Interviewer: The target is a winged helix-turn-helix domain-containing protein from Helicobacter pylori: MTKVDAIKKVMEDNKGIVSWTILYNQIEKYYPSIRAPKEWEAGLRGVLYREIRNHKNFKKVGLSLYALLDYQKKS

The starting antibody Fv is: VH: QVQLKESGPGLVAPSQSLSITCTVSGFSLTDYDVNWVRQPPGKGLEWLGMIDVFGETDYNSALKSRLSISKDNSKSQVFLKMNSLHTDDTARYYCARSDGTGMDYWGQGTTLTVSS VL: DIQMTQSPASLSASVGETVTITCRASGNINGDLAWYQQKQGKSPQLLVYYTNRLQDGVPSRFSGSGSGTQYSLKINSLQPEDFGSYYCQHNFGSPYTFGGGTKLEIK

Modelled complex:
Amino acid sequence: MTKVDAIKKVMEDNKGIVSWTILYNQIEKYYPSIRAPKEWEAGLRGVLYREIRNHKNFKKVGLSLYALLDYQKKS
Amino acid sequence: QVQLKESGPGLVAPSQSLSITCTVSGFSLTDYDVNWVRQPPGKGLEWLGMIDVFGETDYNSALKSRLSISKDNSKSQVFLKMNSLHTDDTARYYCARSDGTGMDYWGQGTTLTVSS
Amino acid sequence: DIQMTQSPASLSASVGETVTITCRASGNINGDLAWYQQKQGKSPQLLVYYTNRLQDGVPSRFSGSGSGTQYSLKINSLQPEDFGSYYCQHNFGSPYTFGGGTKLEIK
């Protein structure tokens, strides 16, 4: 499972939207070795930010709020 | 070494505008958000606003009409502007970086006094 | 906007005592809460993030707990360097807000 896939799974568990705090706390469920690198949090931010800048997989929906591309703010 | 340093005018007259610059080092503004927080003398912390890694901003709802935050990533600088100053704006003003979980590094703050 | 209600506003305690400071959020913040310490004349310092995770270099006598709208910071066996002001802050989407603060004074 890639880091991108794990982020998707965490977003799916949280109605398609996450904060960084939610991601840092829940991603180990889908990526058990995520904390092995010393600067793992910065690495995870880099993955998410790169996807968003390239308009892939994720989008920004607010300050420090990130979502699946198909996330819709309704109902 | 991560550092933030605020630089501002110190003393400003009422109705004028404030401009404070936060100069950062040891990290990139494309990797961390920056928050602005103030503290009136003898009082608590008040969040003013932030600018994220993508350059988008949000503000304290009570102050939003008077605040503007911008940045220059290449100069490692973040800017706070506040219009229509009044004496209640007298405070120490901080910038602080965040990765979305909390403000882990703070500047020393700069004091603004609003007085005629 | 979510408001943070922090109590007590001030607290006197002796070295070696255990104290607890509480914060209540006006809505569910899903554990997304940080605690800051501010010593007199200094900038605030992050102690705890995401309810119970200690920032690097923070002594283990500090601990955070809570869920939903109710959160606490506990300081076991107070040391002289622990006296100062403490603030909670939610990180559950902007706008962010701080609690009103707790001044911890030596008895």
């Amino acid at each position: 499972m890639t880091k991108v896939d794990a982020i998707k799974k965490v977003m799916e568990d949280n109605k398609g939207i996450v904060s960084w705090t939610i991601l840092y706390n829940q991603i180990e469920k889908y990526y058990p070795s995520i904390r092995a690198p010393k600067e793992w949090e910065a690495g995870l931010r880099g993955v998410l930010y790169r996807e968003i800048r390239n308009h892939k997989n994720f989008k920004k929906v607010g300050l420090s709020l990130y979502a699946l591309l198909d996330y819709q703010k309704k109902s | 070494q991560v550092q933030l340093k605020e630089s501002g005018p110190g003393l400003v007259a009422p109705s004028q505008s404030l401009s404070i610059t936060c100069t950062v080092s040891g990290f990139s503004l494309t990797d961390y958000d920056v928050n602005w927080v103030r503290q009136p003398p003898g009082k608590g912390l008040e969040w003013l606003g932030m600018i994220d890694v993508f350059g988008e901003t949000d503000y304290n709802s009570a102050l939003k009409s008077r605040l503007s935050i911008s940045k220059d990533n290449s100069k490692s600088q973040v800017f706070l502007k506040m219009n229509s100053l009044h004496t209640d704006d007298t405070a120490r003003y901080y910038c602080a970086r965040s990765d979305g979980t909390g403000m882990d590094y703070w500047g020393q703050g700069t004091t603004l006094t609003v007085s005629s | 906007d979510i408001q943070m209600t922090q109590s007590p506003a001030s607290l006197s305690a002796s070295v070696g005592e255990t104290v607890t400071i509480t914060c209540r959020a006006s809505g569910n913040i899903n554990g997304d809460l940080a605690w800051y310490q501010q010593k007199q004349g200094k900038s605030p310092q992050l102690l705890v993030y995401y309810t119970n995770r200690l920032q690097d270099g923070v002594p283990s006598r500090f601990s955070g707990s809570g869920s939903g709208t109710q959160y606490s910071l506990k300081i076991n066996s107070l040391q002289p360097e622990d006296f100062g002001s403490y603030y909670c802050q939610h990180n559950f989407g902007s706008p962010y807000t701080f609690g009103g603060g707790t001044k911890l004074e030596i008895k």

How does it sit?

Designer: Its heavy loops meet target R45, Y49, R53, K60 and L63, while both chains reach the helix carrying target T21, Y24 and N25. Numbering is sequential along each chain. All structures and binding effects here are computed estimates, not measurements.

Interviewer: Should I worry that heavy D52K might wreck binding?

Designer: Yes, binding is predicted to worsen. In CDR-H2, D52 forms a salt bridge with target K60 and rests against L63. Lysine probably turns that attraction into repulsion, though the variant has no reliable pose to confirm it.

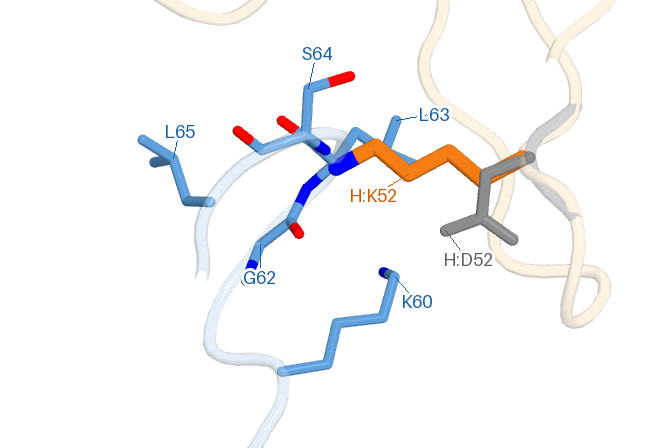
Heavy D52K, overlaid on the earlier pose near target K60, L63 and S64, with the old side chain gray, the new one orange and target residues blue. Throughout, dashed lines are the polar contacts of just the one model drawn; the text goes by what most predictions agree on, which may be fewer bonds.

Interviewer: Would light R53K make the binder better?

Designer: Probably not; it looks worse. This CDR-L2 arginine hydrogen-bonds to target N25, despite lying near the positive R35. The shorter lysine may miss that bond, but the variant's placement is too uncertain to tell.

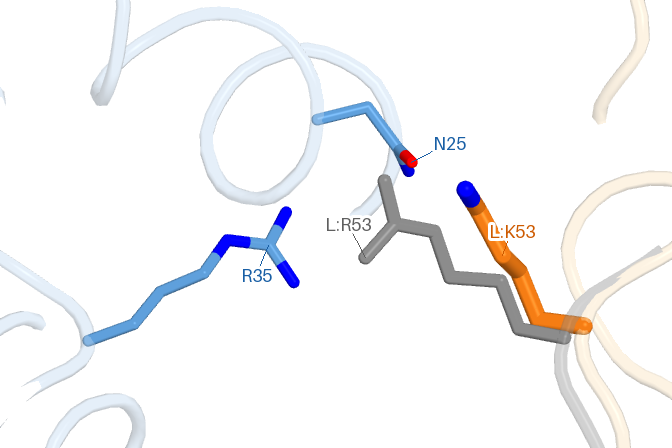
Light R53K near target N25 and R35.

Interviewer: Does light D32S lose or gain affinity?

Designer: It gains predicted affinity. Like aspartate, serine in this CDR-L1 position touches and hydrogen-bonds to target T21. A small neutral partner may make that bond at less cost in shedding water. D32S is carried forward.

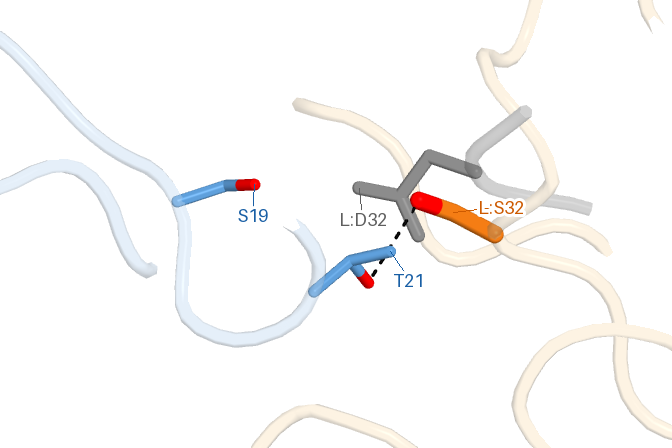
Light D32S beside target S19 and T21.

Interviewer: Does the heavy M50I variant outperform the best design so far?

Designer: Yes, in the predictions, so it stays. Both side chains lie against target L63 from CDR-H2, and neighboring contacts with that leucine shift. The stiffer, branched isoleucine may fit better, though the contacts give no clear reason.

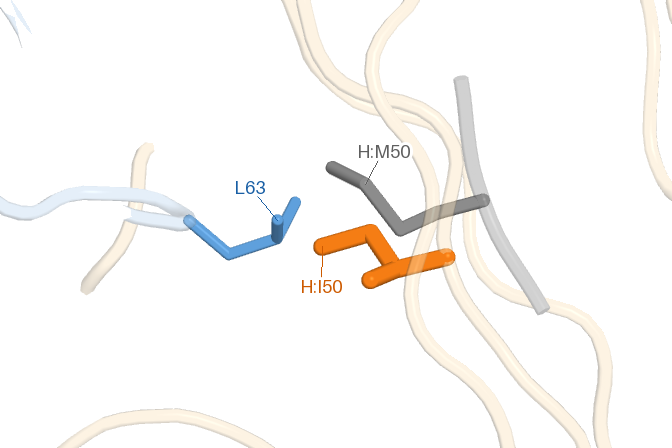
Heavy M50I beside target L63.

Interviewer: How does predicted affinity change with light Y49K?

Designer: It rises sharply, and the mutation is kept. This framework tyrosine only grazes target E41, whereas lysine forms a salt bridge with it. Light Y50 also gains a hydrogen bond to E41, and heavy T101 reaches target W20. Pairing that negative charge is the likely benefit.

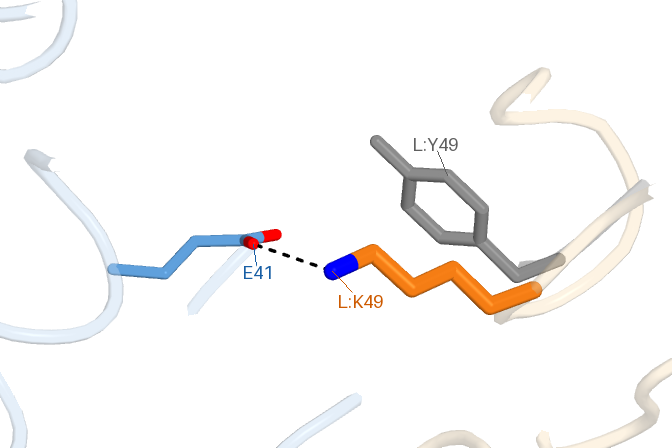
Light Y49K beside target E41.

Interviewer: Is light Y96D a threat to binding?

Designer: Yes, binding is expected to weaken. In CDR-L3, the tyrosine leans on target L63 and hydrogen-bonds to S64. Aspartate holds no lasting contact, presumably being too short and too polar for this spot.

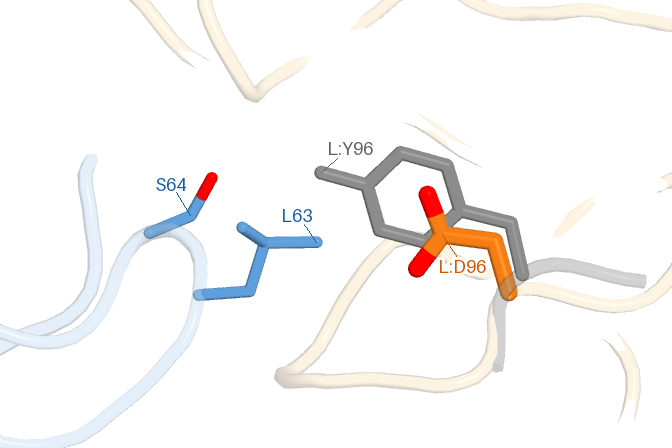
Light Y96D near target L63 and S64.

Interviewer: Would heavy V53W improve things?

Designer: Probably not; it looks far worse. This CDR-H2 valine touches only target Y49. Tryptophan reaches Y49, I52, K60 and Y66, hydrogen-bonding to both tyrosines, but heavy F54 loses its hold on Y49, I52 and R53. The new ring apparently displaces a more valuable neighbor.

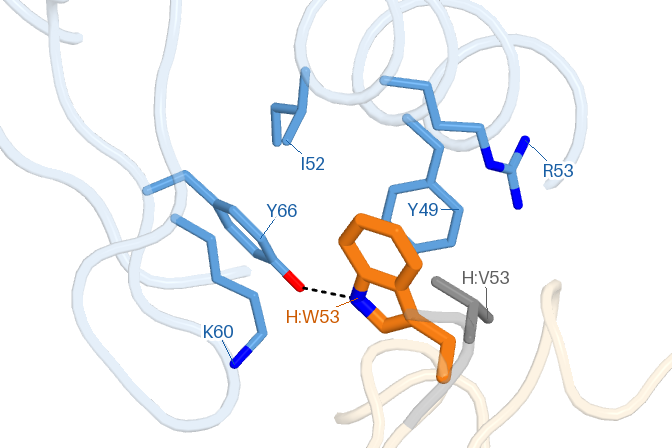
Heavy V53W among target Y49, I52, R53, K60 and Y66.

Interviewer: Is affinity gained or lost with light Y50W and light S94T together?

Designer: The prediction is a loss. Y50, in CDR-L2, lies along target T21, Y24 and N25 and hydrogen-bonds to E41; tryptophan touches just Y24 and W40. In CDR-L3, threonine keeps serine's contact with target L63. The missing tyrosine contacts are a plausible cause, but neither mutation is tested alone.

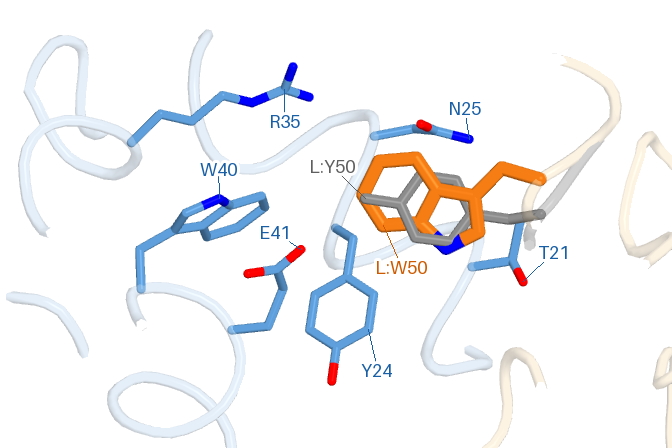
Light Y50W among target T21, Y24, N25, W40 and E41.

Interviewer: Does heavy D99E outperform the best design so far?

Designer: No, they are predicted to perform alike, so D99 stays. Both acids pack against target R45 from CDR-H3 and form a salt bridge with it. Glutamate avoids the like charge of E41 and hydrogen-bonds to Y24, but heavy Y32 loses its packing against R45, perhaps cancelling any benefit.

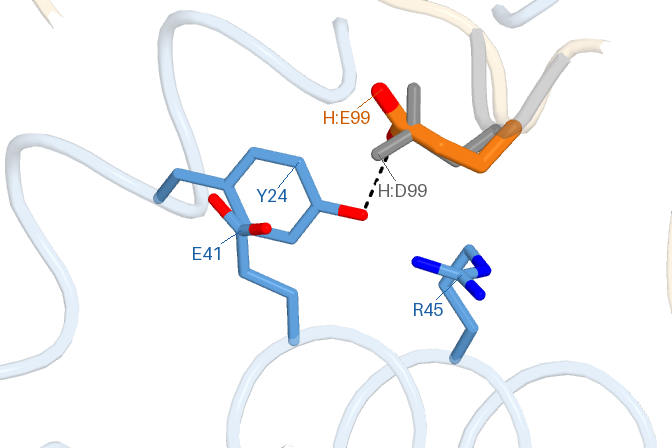
Heavy D99E near target Y24, E41 and R45.

Interviewer: Describe the change in predicted affinity from heavy D99M.

Designer: It falls. Methionine still touches target R45 but cannot form the salt bridge, and light S94 and Y96 slip off target L63. A long side chain here may not repay the room it takes unless it pairs with the arginine.

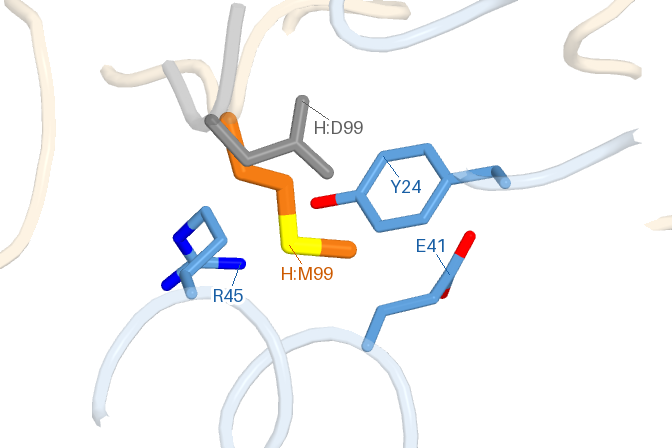
Heavy D99M near target Y24, E41 and R45.

Interviewer: Might heavy E56D with heavy D99G wreck binding?

Designer: No, the pair should enhance it, and both are carried forward. In CDR-H2, D56 preserves the salt bridge to target K60. Glycine gives up the bridge to R45 but escapes repulsion from E41, and its backbone hydrogen-bonds to Y24. The backbone of heavy D31 now bonds to R45. The loops may settle more comfortably, though the credit cannot be divided between the mutations.

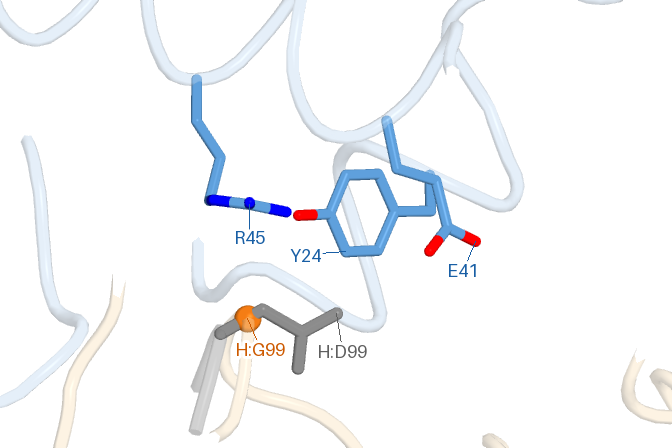
Heavy D99G near target Y24, E41 and R45.

Interviewer: Would heavy I50L plus heavy F54R make a better binder?

Designer: Probably not; it looks much worse. Leucine contacts target L63, which isoleucine by now only brushes. But F54, in CDR-H2, nestles among target Y49, I52, R53 and K60, and arginine retains only Y49. Hydrogen bonds from heavy T30 to R53 and heavy Y32 to R45 also vanish. I suspect the positive charge among basic residues, though the two changes are not separated.

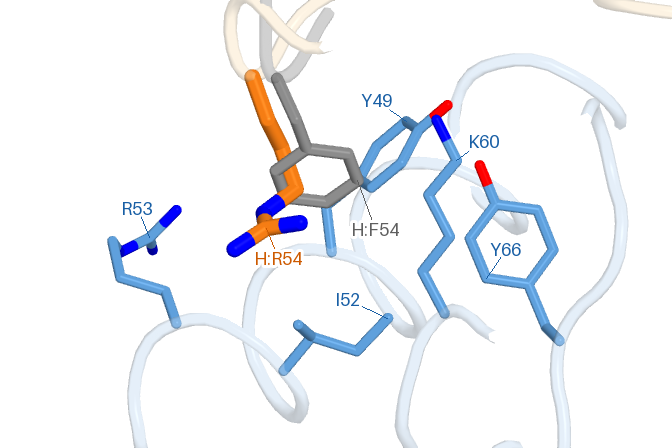
Heavy F54R among target Y49, I52, R53, K60 and Y66.

Interviewer: Does heavy T101P gain or lose affinity?

Designer: It loses modelled affinity. Proline touches target W20, T21 and Y24 just as threonine does, so those contacts don't explain the drop. It may constrain CDR-H3 awkwardly, and light Y50 does lose touch with target N25.

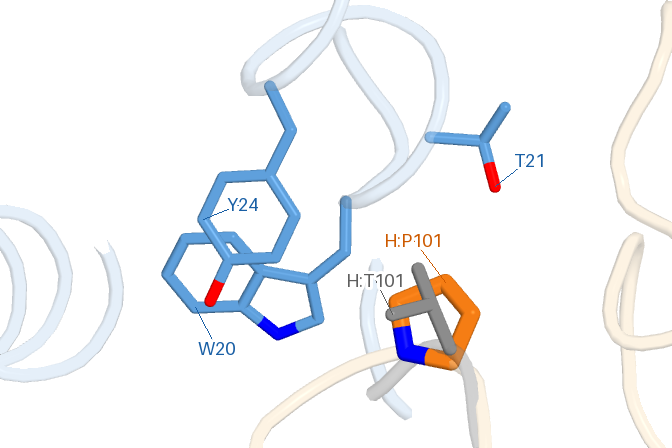
Heavy T101P against target W20, T21 and Y24.

Interviewer: Does light S32T beat the best design so far?

Designer: No, it is predicted to underperform. Serine hydrogen-bonds to target T21, while threonine merely presses against it. The extra methyl may turn the hydroxyl away from its partner.

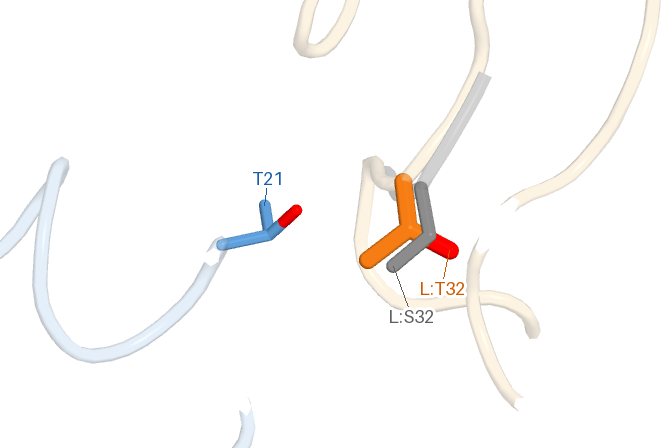
Light S32T beside target T21.

Interviewer: What happens to predicted affinity with light K49Y?

Designer: It falls steeply. The restored tyrosine hydrogen-bonds to target E41, but the salt bridge is gone, along with light Y50's bond to E41 and heavy T101's contact with target W20. A neutral partner seems a poor substitute for lysine.

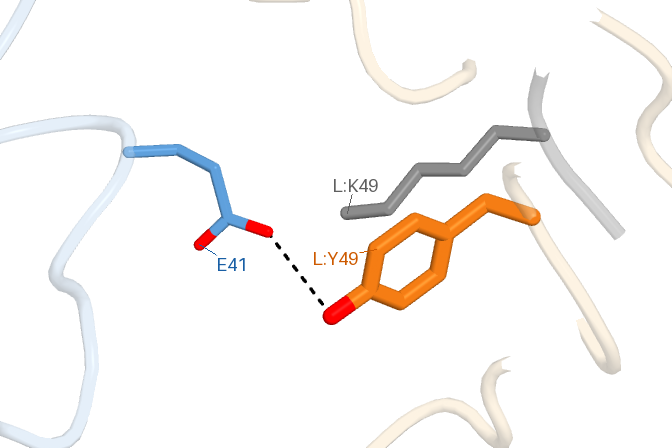
Light K49Y beside target E41.

Interviewer: Should I be concerned about heavy G99W?

Designer: Yes, binding is predicted to worsen greatly. Tryptophan touches target W20, E41 and R45, but the backbone bond to Y24 disappears. Heavy T101 also leaves Y24, and light Y50 leaves N25. The bulk probably pushes the loops off that helix.

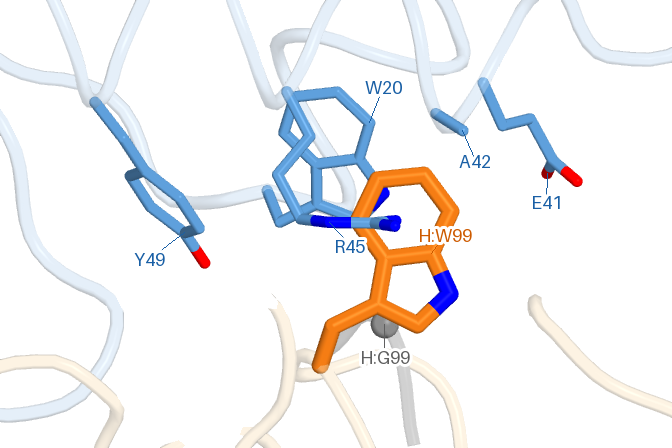
Heavy G99W among target W20, E41, A42, R45 and Y49.

Interviewer: Which design is best overall?

Designer: The one combining heavy M50I, E56D and D99G with light D32S and Y49K. It has a confidently modelled interface and is predicted to bind far better than the start.

Its sequence is: VH: QVQLKESGPGLVAPSQSLSITCTVSGFSLTDYDVNWVRQPPGKGLEWLGIIDVFGDTDYNSALKSRLSISKDNSKSQVFLKMNSLHTDDTARYYCARSGGTGMDYWGQGTTLTVSS VL: DIQMTQSPASLSASVGETVTITCRASGNINGSLAWYQQKQGKSPQLLVKYTNRLQDGVPSRFSGSGSGTQYSLKINSLQPEDFGSYYCQHNFGSPYTFGGGTKLEIK

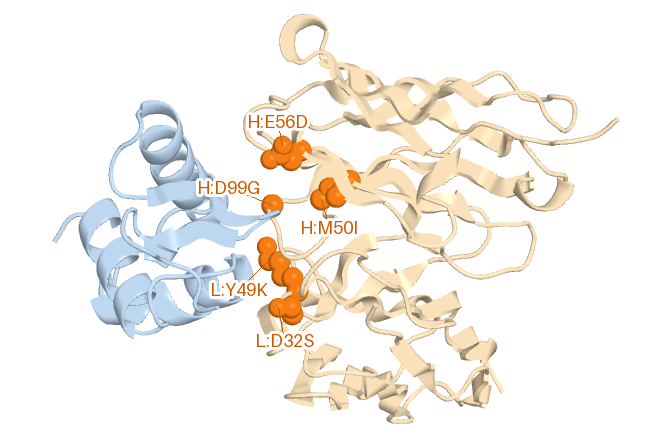
The final complex, with the target pale blue, the binder pale orange and side chains that differ from the start as orange spheres.

Interviewer: So what does this target want from a binder?

Designer: The predictions favor matched charges: lysine at light 49 for target E41, and acids at heavy 52 and 56 for target K60. They favor phenylalanine at heavy 54 against target Y49, I52 and R53, with a small valine beside it at heavy 53. Along the target's W20 to N25 helix, they prefer threonine at heavy 101, serine at light 32, tyrosine at light 50 and arginine at light 53. Near target L63, isoleucine at heavy 50 and tyrosine at light 96 fare best. Heavy 99 suits glycine, at least alongside heavy D56, or else an acid facing target R45.

They disfavor positive charge near target K60, proline at heavy 101, and bulky side chains at heavy 53 or 99, where new contacts come at their neighbors' expense.